# Substitutions in a nanobody designed against a possible Eubacteriales adhesin/hemolysin

The target is a possible adhesin/hemolysin from Eubacteriales, or perhaps one domain of it.

Target sequence: MFESALGYNKSNADVLMKQIYDKLSKSGAIVGKLDQYGQRYTVDMLIEGVNGKVATVRTGWILKTGSNIPELTTIYVK

Starting nanobody (VHH), numbered sequentially like the target: QVQLVESGGGSVQAGGSLRLSCAASGSVSSISSMAWFRQAPGKGREGVAVISLSTYYADAVKGRFTISQDNAKNTLYLQMNSLKPEDTAMYYCAASEAYIVSGSFDLEDWYDYWGQGTQVTVSS

Computed backbone of the complex, before any changes:
Amino acid sequence: MFESALGYNKSNADVLMKQIYDKLSKSGAIVGKLDQYGQRYTVDMLIEGVNGKVATVRTGWILKTGSNIPELTTIYVK
Amino acid sequence: QVQLVESGGGSVQAGGSLRLSCAASGSVSSISSMAWFRQAPGKGREGVAVISLSTYYADAVKGRFTISQDNAKNTLYLQMNSLKPEDTAMYYCAASEAYIVSGSFDLEDWYDYWGQGTQVTVSS
């Protein structure tokens, strides 16, 4: 769970989101499934918790059919 | 593993209300998101609502349905008001270990656990 691992929850999720977006440009994307909704990617990154701990976080992204802007869809602690 | 069991389905006249419940058991601390899906006869399964870091609704139910949860009881709810015949479907509870942070919450492969469904029938 994000809260026990890194101290993130609904009340401070903005801090997590900012860190994810800040690190996106420095992280490699792995090409995933292509389906009727678009092209999916995963990006693994090290995320620093508000509790001082660090964990690998898998972020899921989709480039919707017809779009040139990837959208964050899922966030998962490995 | 997580088990999900829906209840609260039934028959109601158009304009009526129903409240669905989904009880979660097992490794419930691993759940980060819970959602309702529905499947009308002869159609694919579609997302209705999700509660995660944010709450999202399908356009067809906005303003009529409210998703909520009681963490003390590990129970997800769907309050369905102003029901229409087109809301007739089998309603499924779903759960994910990931946070769902997109309005595209209706992608079934984001969800790790599924209930067996509860039937909702709205007569005109």

All structures and binding effects described here come from computational prediction, not laboratory measurement.

## S to L at position 52

The S to L mutant at position 52 is predicted to be detrimental to binding. In CDR2 of the binder, S52 makes a backbone hydrogen bond to target K10, whereas the mutant cannot be placed on the target with confidence. A branched side chain may be too bulky here, but the structure is too uncertain to tell. The starting design remains the parent sequence.

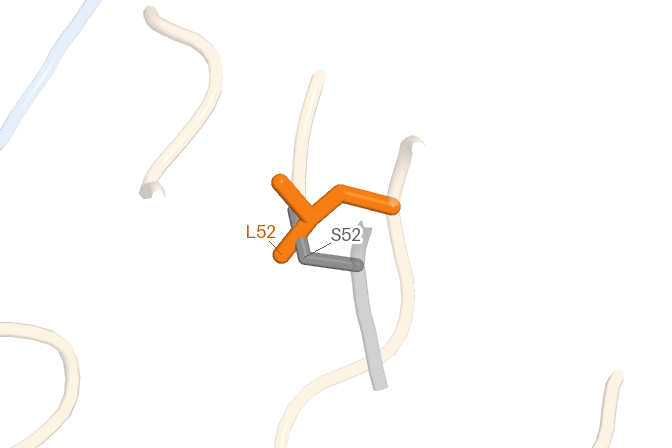
S to L at position 52, with no target residue near enough to draw; close-ups show old side chains in gray, new ones in orange and target residues in blue. The close-ups each come from a single predicted structure, whose polar contacts are dashed; the text goes by what most predictions agree on, which may be fewer bonds.

## Y to V at position 99

When Y to V is introduced at position 99, the modelled complex is about as tight as before. Both CDR3 residues rest against target F2 and hydrogen-bond to target I75, backbone to backbone. Valine adds side-chain contact with I75, and binder L53 gains target N9. The tyrosine ring thus seems dispensable, but the substitution is not retained.

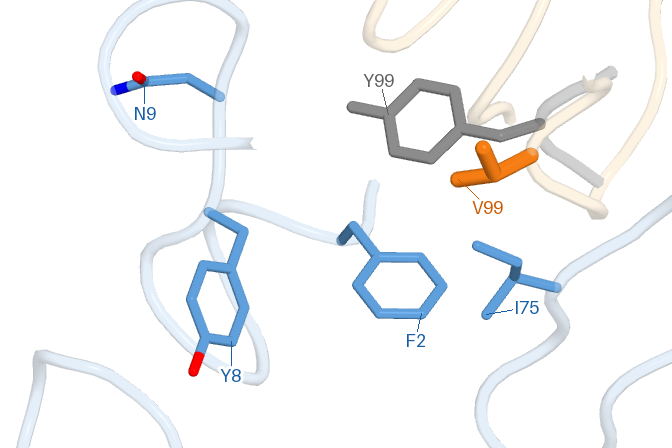
Y to V at position 99, with target F2, Y8, N9 and I75.

## I to L at position 51 and S to D at position 104

With I to L at position 51 and S to D at position 104, predicted binding stays put. Either side chain at CDR2 position 51 only grazes target K10, and neither at CDR3 position 104 holds a stable contact. The parent sequence is unchanged.

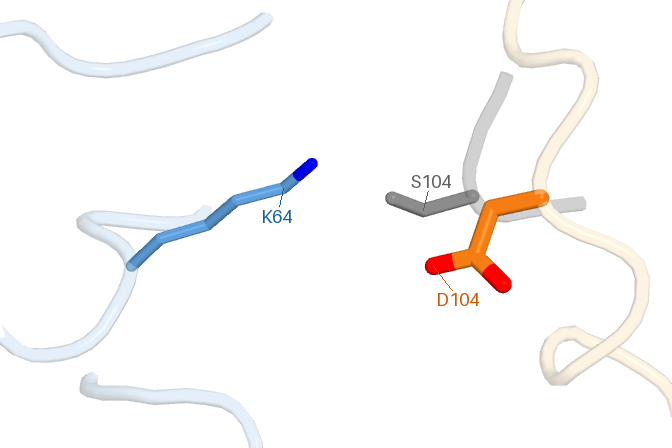
S to D at position 104, with target K64.

## S to R at position 29

The S to R mutant at position 29 offers no predicted gain or loss. Despite its length and charge, arginine only brushes target M1 from CDR1, as serine does. Binder L53 loses contact with target A13 at no evident cost. The substitution is set aside.

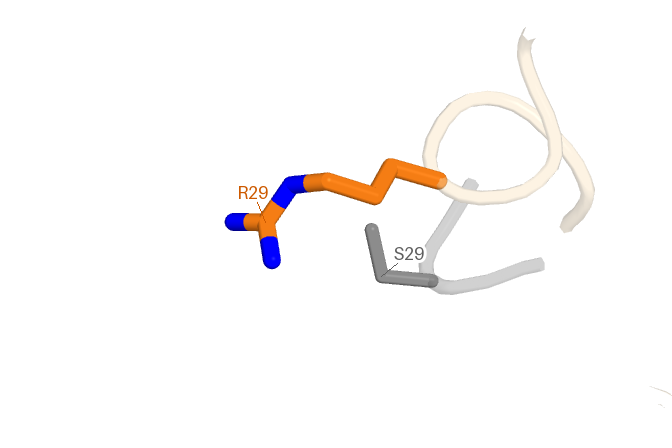
S to R at position 29, with no target residue in drawing range.

## S to G at position 29 and I to K at position 31

If S to G at position 29 and I to K at position 31 are engineered into the binder, the target is expected to find it an essentially unchanged partner. Glycine gives up the marginal contact with target M1, and position 31 has no persistent partner before or after. This part of CDR1 appears peripheral in the current parent sequence, which stays in place.

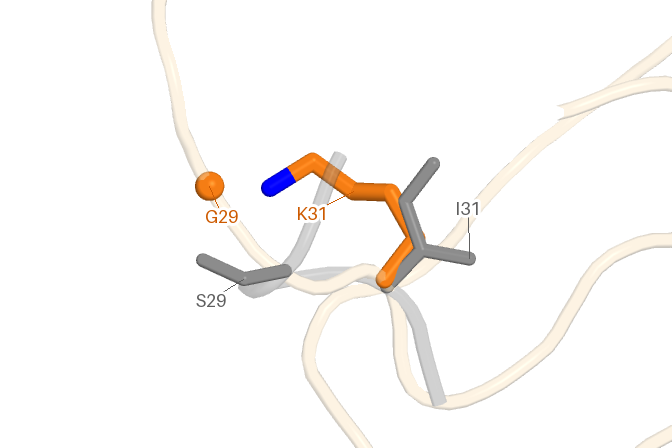
S to G at position 29 and I to K at position 31, with no target residue close enough to show.

## S to Y at position 104

The predicted effect of S to Y at position 104 is positive. Serine makes no lasting contact, whereas tyrosine lies against target Y37, I62 and K64 and hydrogen-bonds to target K64 and E71. The larger side chain probably bridges a gap that serine and aspartate leave open, offering both a packing surface and a polar tip. This mutant becomes the parent sequence.

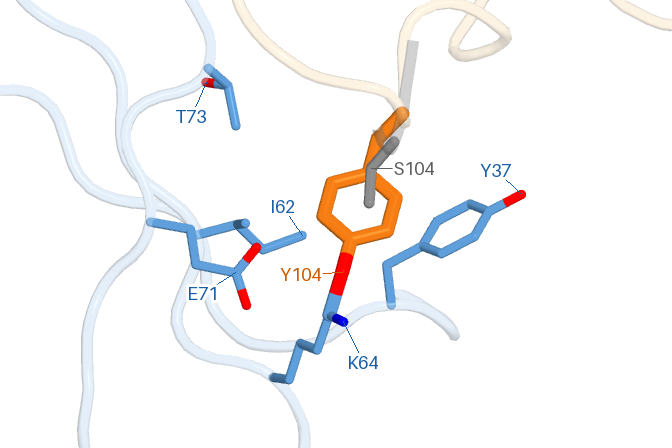
S to Y at position 104, with target Y37, I62, K64, E71 and T73.

## E to K at position 97 and Y to F at position 99

The mutant combining E to K at position 97 and Y to F at position 99 is computed to be beneficial. CDR3 position 97 still leans on target Y76 despite the charge reversal. F99 keeps both the contact with target F2 and the backbone bond to target I75, while binder L53 picks up target N9. These similar contacts do little to explain the gain, and neither substitution can be credited alone. Both are carried forward.

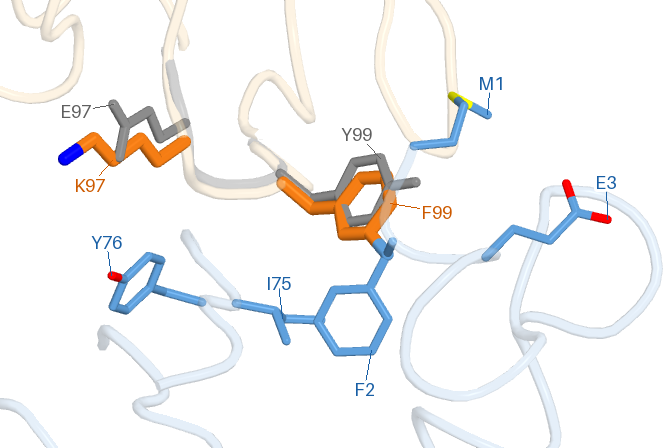
E to K at position 97 and Y to F at position 99, with target M1, F2, E3, I75 and Y76.

## S to N at position 32

When S to N is introduced at position 32, the predicted complex is tighter. The CDR1 residue itself only trades a faint contact with target F2 for faint ones with target E3 and S4. Around it, binder I31 now meets target F2, binder M34 meets target M1 and F2, and binder F99 lets go of F2. The benefit may therefore be indirect, with the target's hydrophobic N-terminus settling against CDR1. N32 joins the parent sequence.

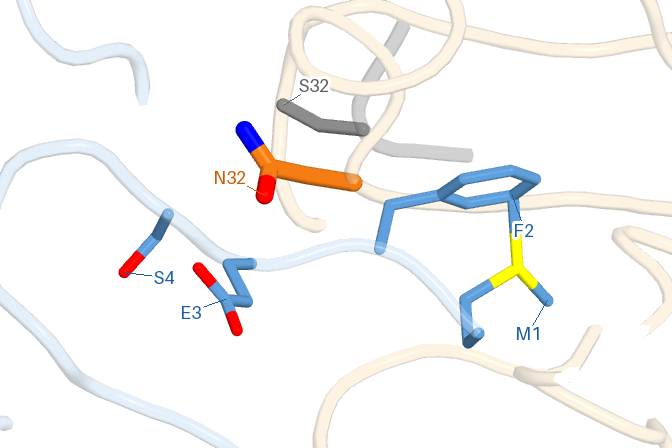
S to N at position 32, with target M1, F2, E3 and S4.

## S to H at position 29 and F to D at position 99

With S to H at position 29 and F to D at position 99, predicted binding falls sharply. Histidine loses serine's glancing contact with target E3. D99 keeps the backbone bond and packing with target I75 but shifts from target S4 to F2. Binder I31 and M34 release the target's N-terminus, although binder N32 gains target M1. Since position 29 tolerates other changes, a charge beside hydrophobic F2 and I75 is the likelier cause, though it is not tested alone. The mutant is discarded.

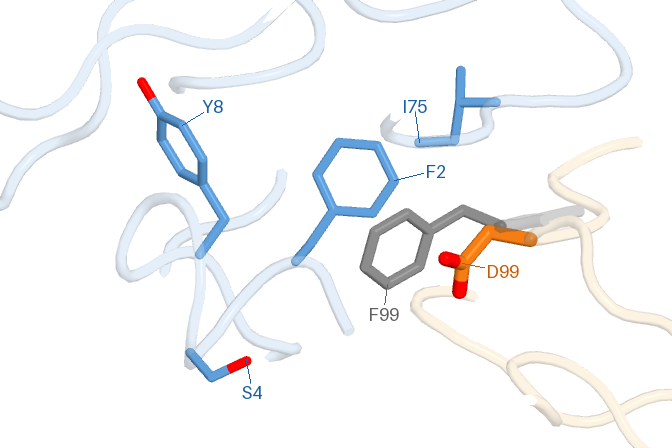
F to D at position 99, with target F2, S4, Y8 and I75.

## N to A at position 32, G to K at position 103 and L to A at position 107

The mutant with N to A at position 32, G to K at position 103 and L to A at position 107 is predicted to bind better and becomes the parent sequence. A32 only skims target F2, and CDR3 position 103 has no stable contact either way. Nearby, L107 lies against target D35, Q36 and Y37, whereas alanine hardly reaches target R40. Binder D106 also loses its packing with target Y37, and binder W110 with target I62. These losses do not explain the improvement, which belongs to the three substitutions jointly.

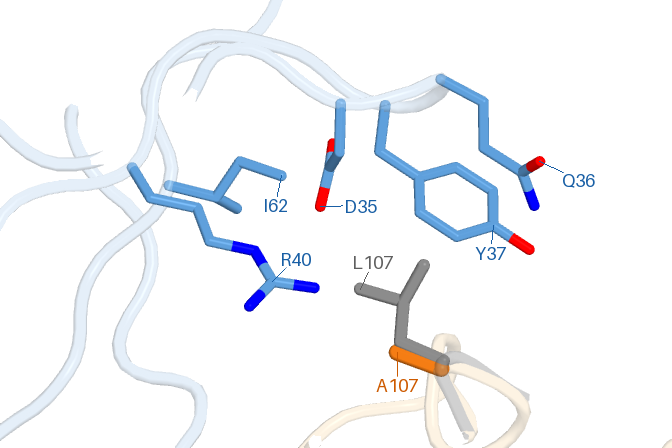
L to A at position 107, with target D35, Q36, Y37, R40 and I62.

## W to F at position 110

If W to F at position 110 is built in, the target is predicted to find the binder much the same partner. Both CDR3 rings cover target R40, T73 and T74, suggesting that the smaller aromatic suffices on this strand surface. The parent sequence keeps tryptophan.

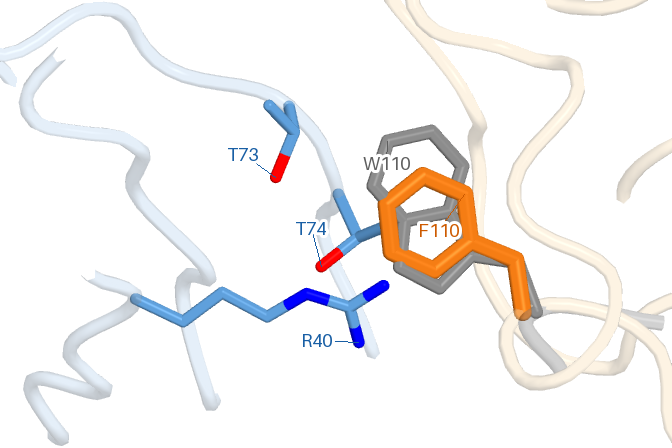
W to F at position 110, with target R40, T73 and T74.

## D to E at position 109

The computed effect of D to E at position 109 is negative. From CDR3, aspartate forms salt bridges with target K33 and R40, while glutamate retains only K33. Binder W110 also loses target R40, and binder D106 its hydrogen bond to target Y37. Because the charge is conserved, the extra methylene probably misplaces the carboxylate. Aspartate stays.

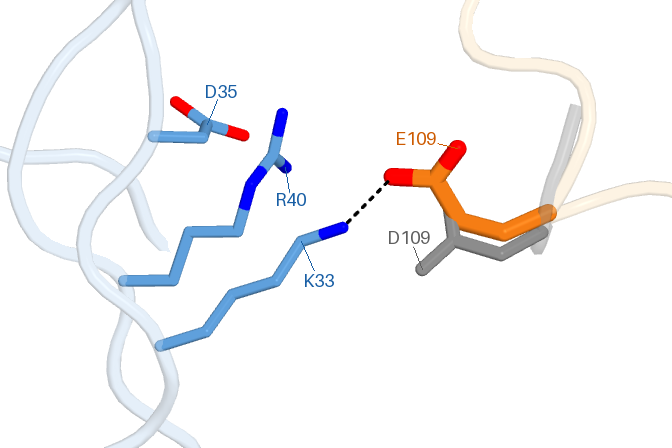
D to E at position 109, with target K33, D35 and R40.

## V to F at position 101 and S to L at position 102

The mutant pairing V to F at position 101 with S to L at position 102 is predicted to be strongly detrimental. Like valine, F101 contacts target M17, L72, T73 and I75 and keeps the backbone bond to T73. Its CDR3 neighbor L102 loses serine's contact with T73. Binder T55 loses a hydrogen bond to target K10, while binder Y104 gains one to target E71. The ring may crowd the space between the target's helix and strand, but leucine could also be responsible. Neither is retained.

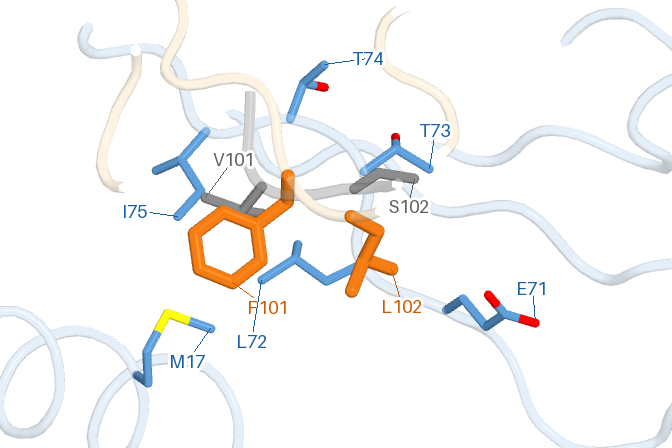
V to F at position 101 and S to L at position 102, with target M17, L72, T73 and I75.

## S to A at position 33 and Y to Q at position 104

When S to A at position 33 and Y to Q at position 104 are introduced, the modelled complex is tighter. CDR1 position 33 has no steady partner in either form. Glutamine keeps tyrosine's contact with target Y37 but not its hydrogen bond to target K64. Binder A107 now reaches Y37, binder D106 switches to a backbone hydrogen bond with it, and binder W110 exchanges target R40 for I62. CDR3 may sit better around Y37, though the two substitutions are not separated. Both enter the parent sequence.

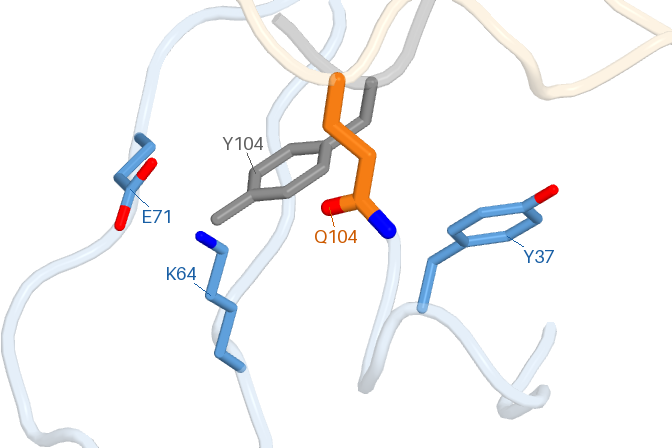
Y to Q at position 104, with target Y37, K64 and E71.

## L to D at position 53

With L to D at position 53, predicted binding drops steeply. The CDR2 leucine rests on target N9 and on A13 in the target's helix, whereas the aspartate mutant has no reliable placement. Replacing a hydrophobic contact with a carboxylate, which is costly to remove from water, plausibly accounts for the loss. Leucine is kept.

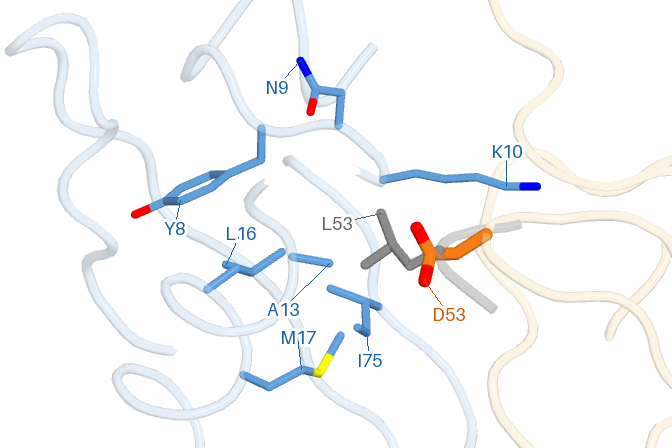
L to D at position 53, with target N9, K10, A13, L16 and M17.

## A to S at position 98 and F to Y at position 99

The mutant with A to S at position 98 and F to Y at position 99 is predicted to bind worse and is dropped. Alanine sits against target Y76, while serine only grazes target T74, I75 and Y76. Y99 preserves phenylalanine's contacts and adds hydrogen bonding to target S4, including its backbone. The new bonds bring no net benefit, perhaps because packing at position 98 weakens, although either hydroxyl could contribute.

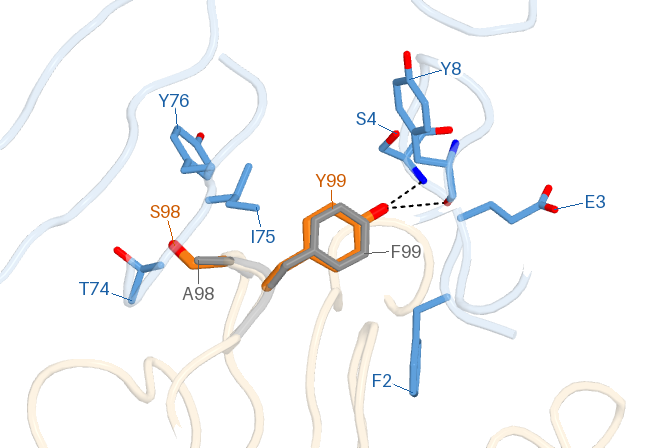
A to S at position 98 and F to Y at position 99, with target S4, T74, I75 and Y76.

## S to W at position 52

If S to W at position 52 is engineered in, the target is expected to find the binder a much looser partner. Serine now only brushes target K10, and tryptophan reaches target M17 instead. Binder T55 loses its hydrogen bond to K10, binder M34 loses target M1, and binder D106 gives up its backbone bond to target Y37 for a different hydrogen bond. As with leucine, bulk here seems to disturb the fit. The parent sequence keeps serine.

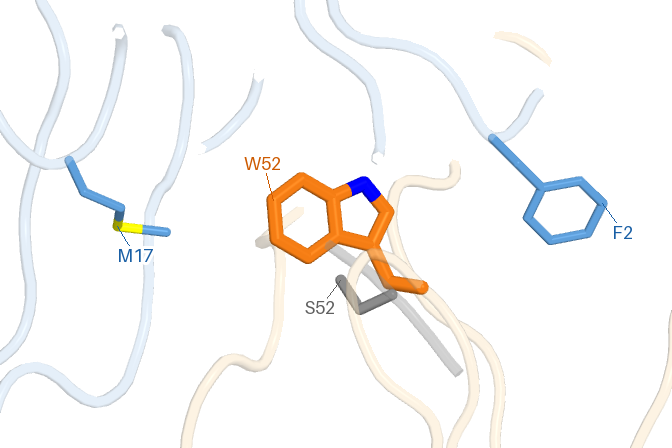
S to W at position 52, with target F2 and M17.

## S to G at position 29, V to T at position 101 and Q to D at position 104

The predicted effect of S to G at position 29, V to T at position 101 and Q to D at position 104 is strongly negative. Position 29 remains without a stable contact. T101 still meets target M17 and I75 and keeps its backbone bond, but replaces packing on target L72 and T73 with hydrogen bonding to their backbone. D104 trades target Y37 for a salt bridge with target K64. Binder D106 loses its backbone bond to Y37, binder A107 its packing there, and binder D109 its bridge to target K33. The new polar bonds apparently cannot offset these losses, and no single substitution can be blamed. None is adopted.

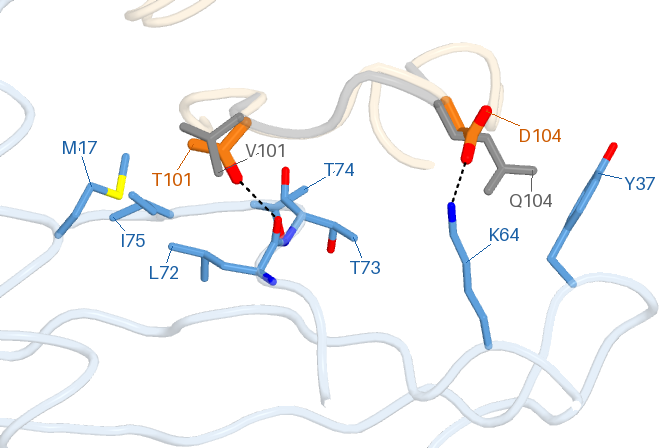
V to T at position 101 and Q to D at position 104, with target M17, Y37, K64, L72, T73 and I75.

## A to G at position 98 and D to E at position 109

The mutant with A to G at position 98 and D to E at position 109 is computed to be highly detrimental. Without alanine's methyl group, position 98 only skims target I75 and Y76, and E109 again bridges to target K33 but not R40. Binder D106 loses its backbone bond to target Y37, binder A107 its packing there, and binder W110 its contact with target I62. The drop exceeds that for glutamate alone in an earlier parent sequence, suggesting an added cost from flexible glycine. The mutant is not retained.

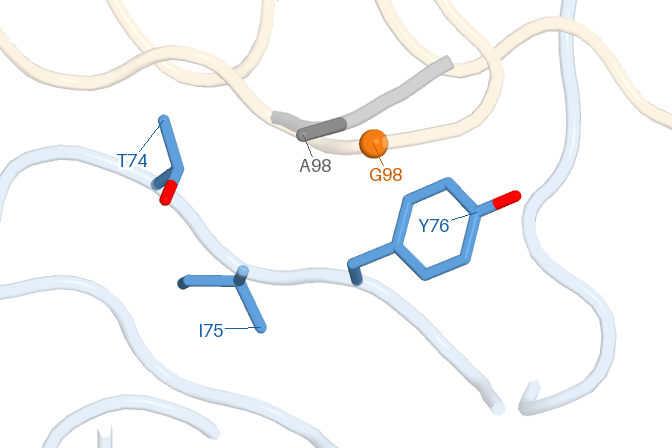
A to G at position 98, with target T74, I75 and Y76.

## The final design

The best design overall is the mutant that introduces S to A at position 33 and Y to Q at position 104. It differs from the start at A32, A33, K97, F99, K103, Q104 and A107. Its interface is modelled with confidence, and it is predicted to bind far better than the starting design.

Final sequence: QVQLVESGGGSVQAGGSLRLSCAASGSVSSIAAMAWFRQAPGKGREGVAVISLSTYYADAVKGRFTISQDNAKNTLYLQMNSLKPEDTAMYYCAASKAFIVSKQFDAEDWYDYWGQGTQVTVSS

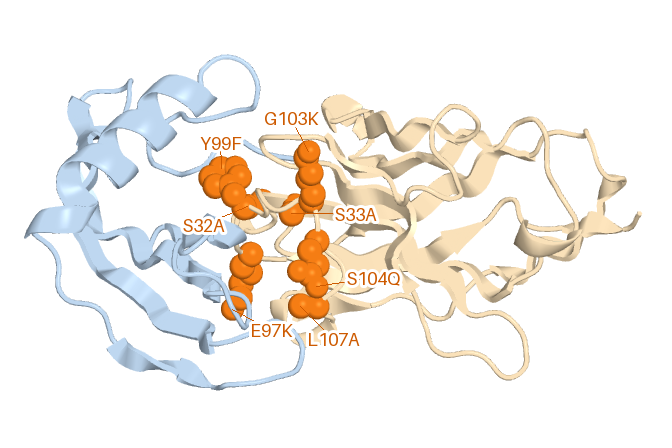
The final complex, with the target in pale blue, the binder in pale orange and side chains that differ from the start as orange spheres.

## What the predictions favor against this target

The predictions favor a CDR3 that runs along the target strand from L72 to Y76, held by backbone hydrogen bonds from binder positions 99 and 101. The preferred side chains are alanine at 98 against target Y76, an uncharged, largely hydrophobic residue at 99 beside target I75, and valine at 101 between the strand and target M17.

Further along CDR3, the favored designs reach target Y37 with glutamine or tyrosine at 104, pair with target K33 and R40 through aspartate at 109, and cover target T73 and T74 with an aromatic ring at 110. In CDR2, they keep a small residue at 52, leucine at 53 against target A13, and T55 bonded to target K10. Binder I31 and M34 hold the target's N-terminus, while position 29 appears to contribute little.

The clearest things to avoid are bulk at binder position 52, a negative charge at 53 and a longer acid at 109. Combined mutants also argue, less directly, against aspartate at 99, serine or glycine at 98, a larger or polar residue at 101, and leucine at 102. Added hydrogen bonds or salt bridges do not improve predicted binding in the mutants that also give up established packing.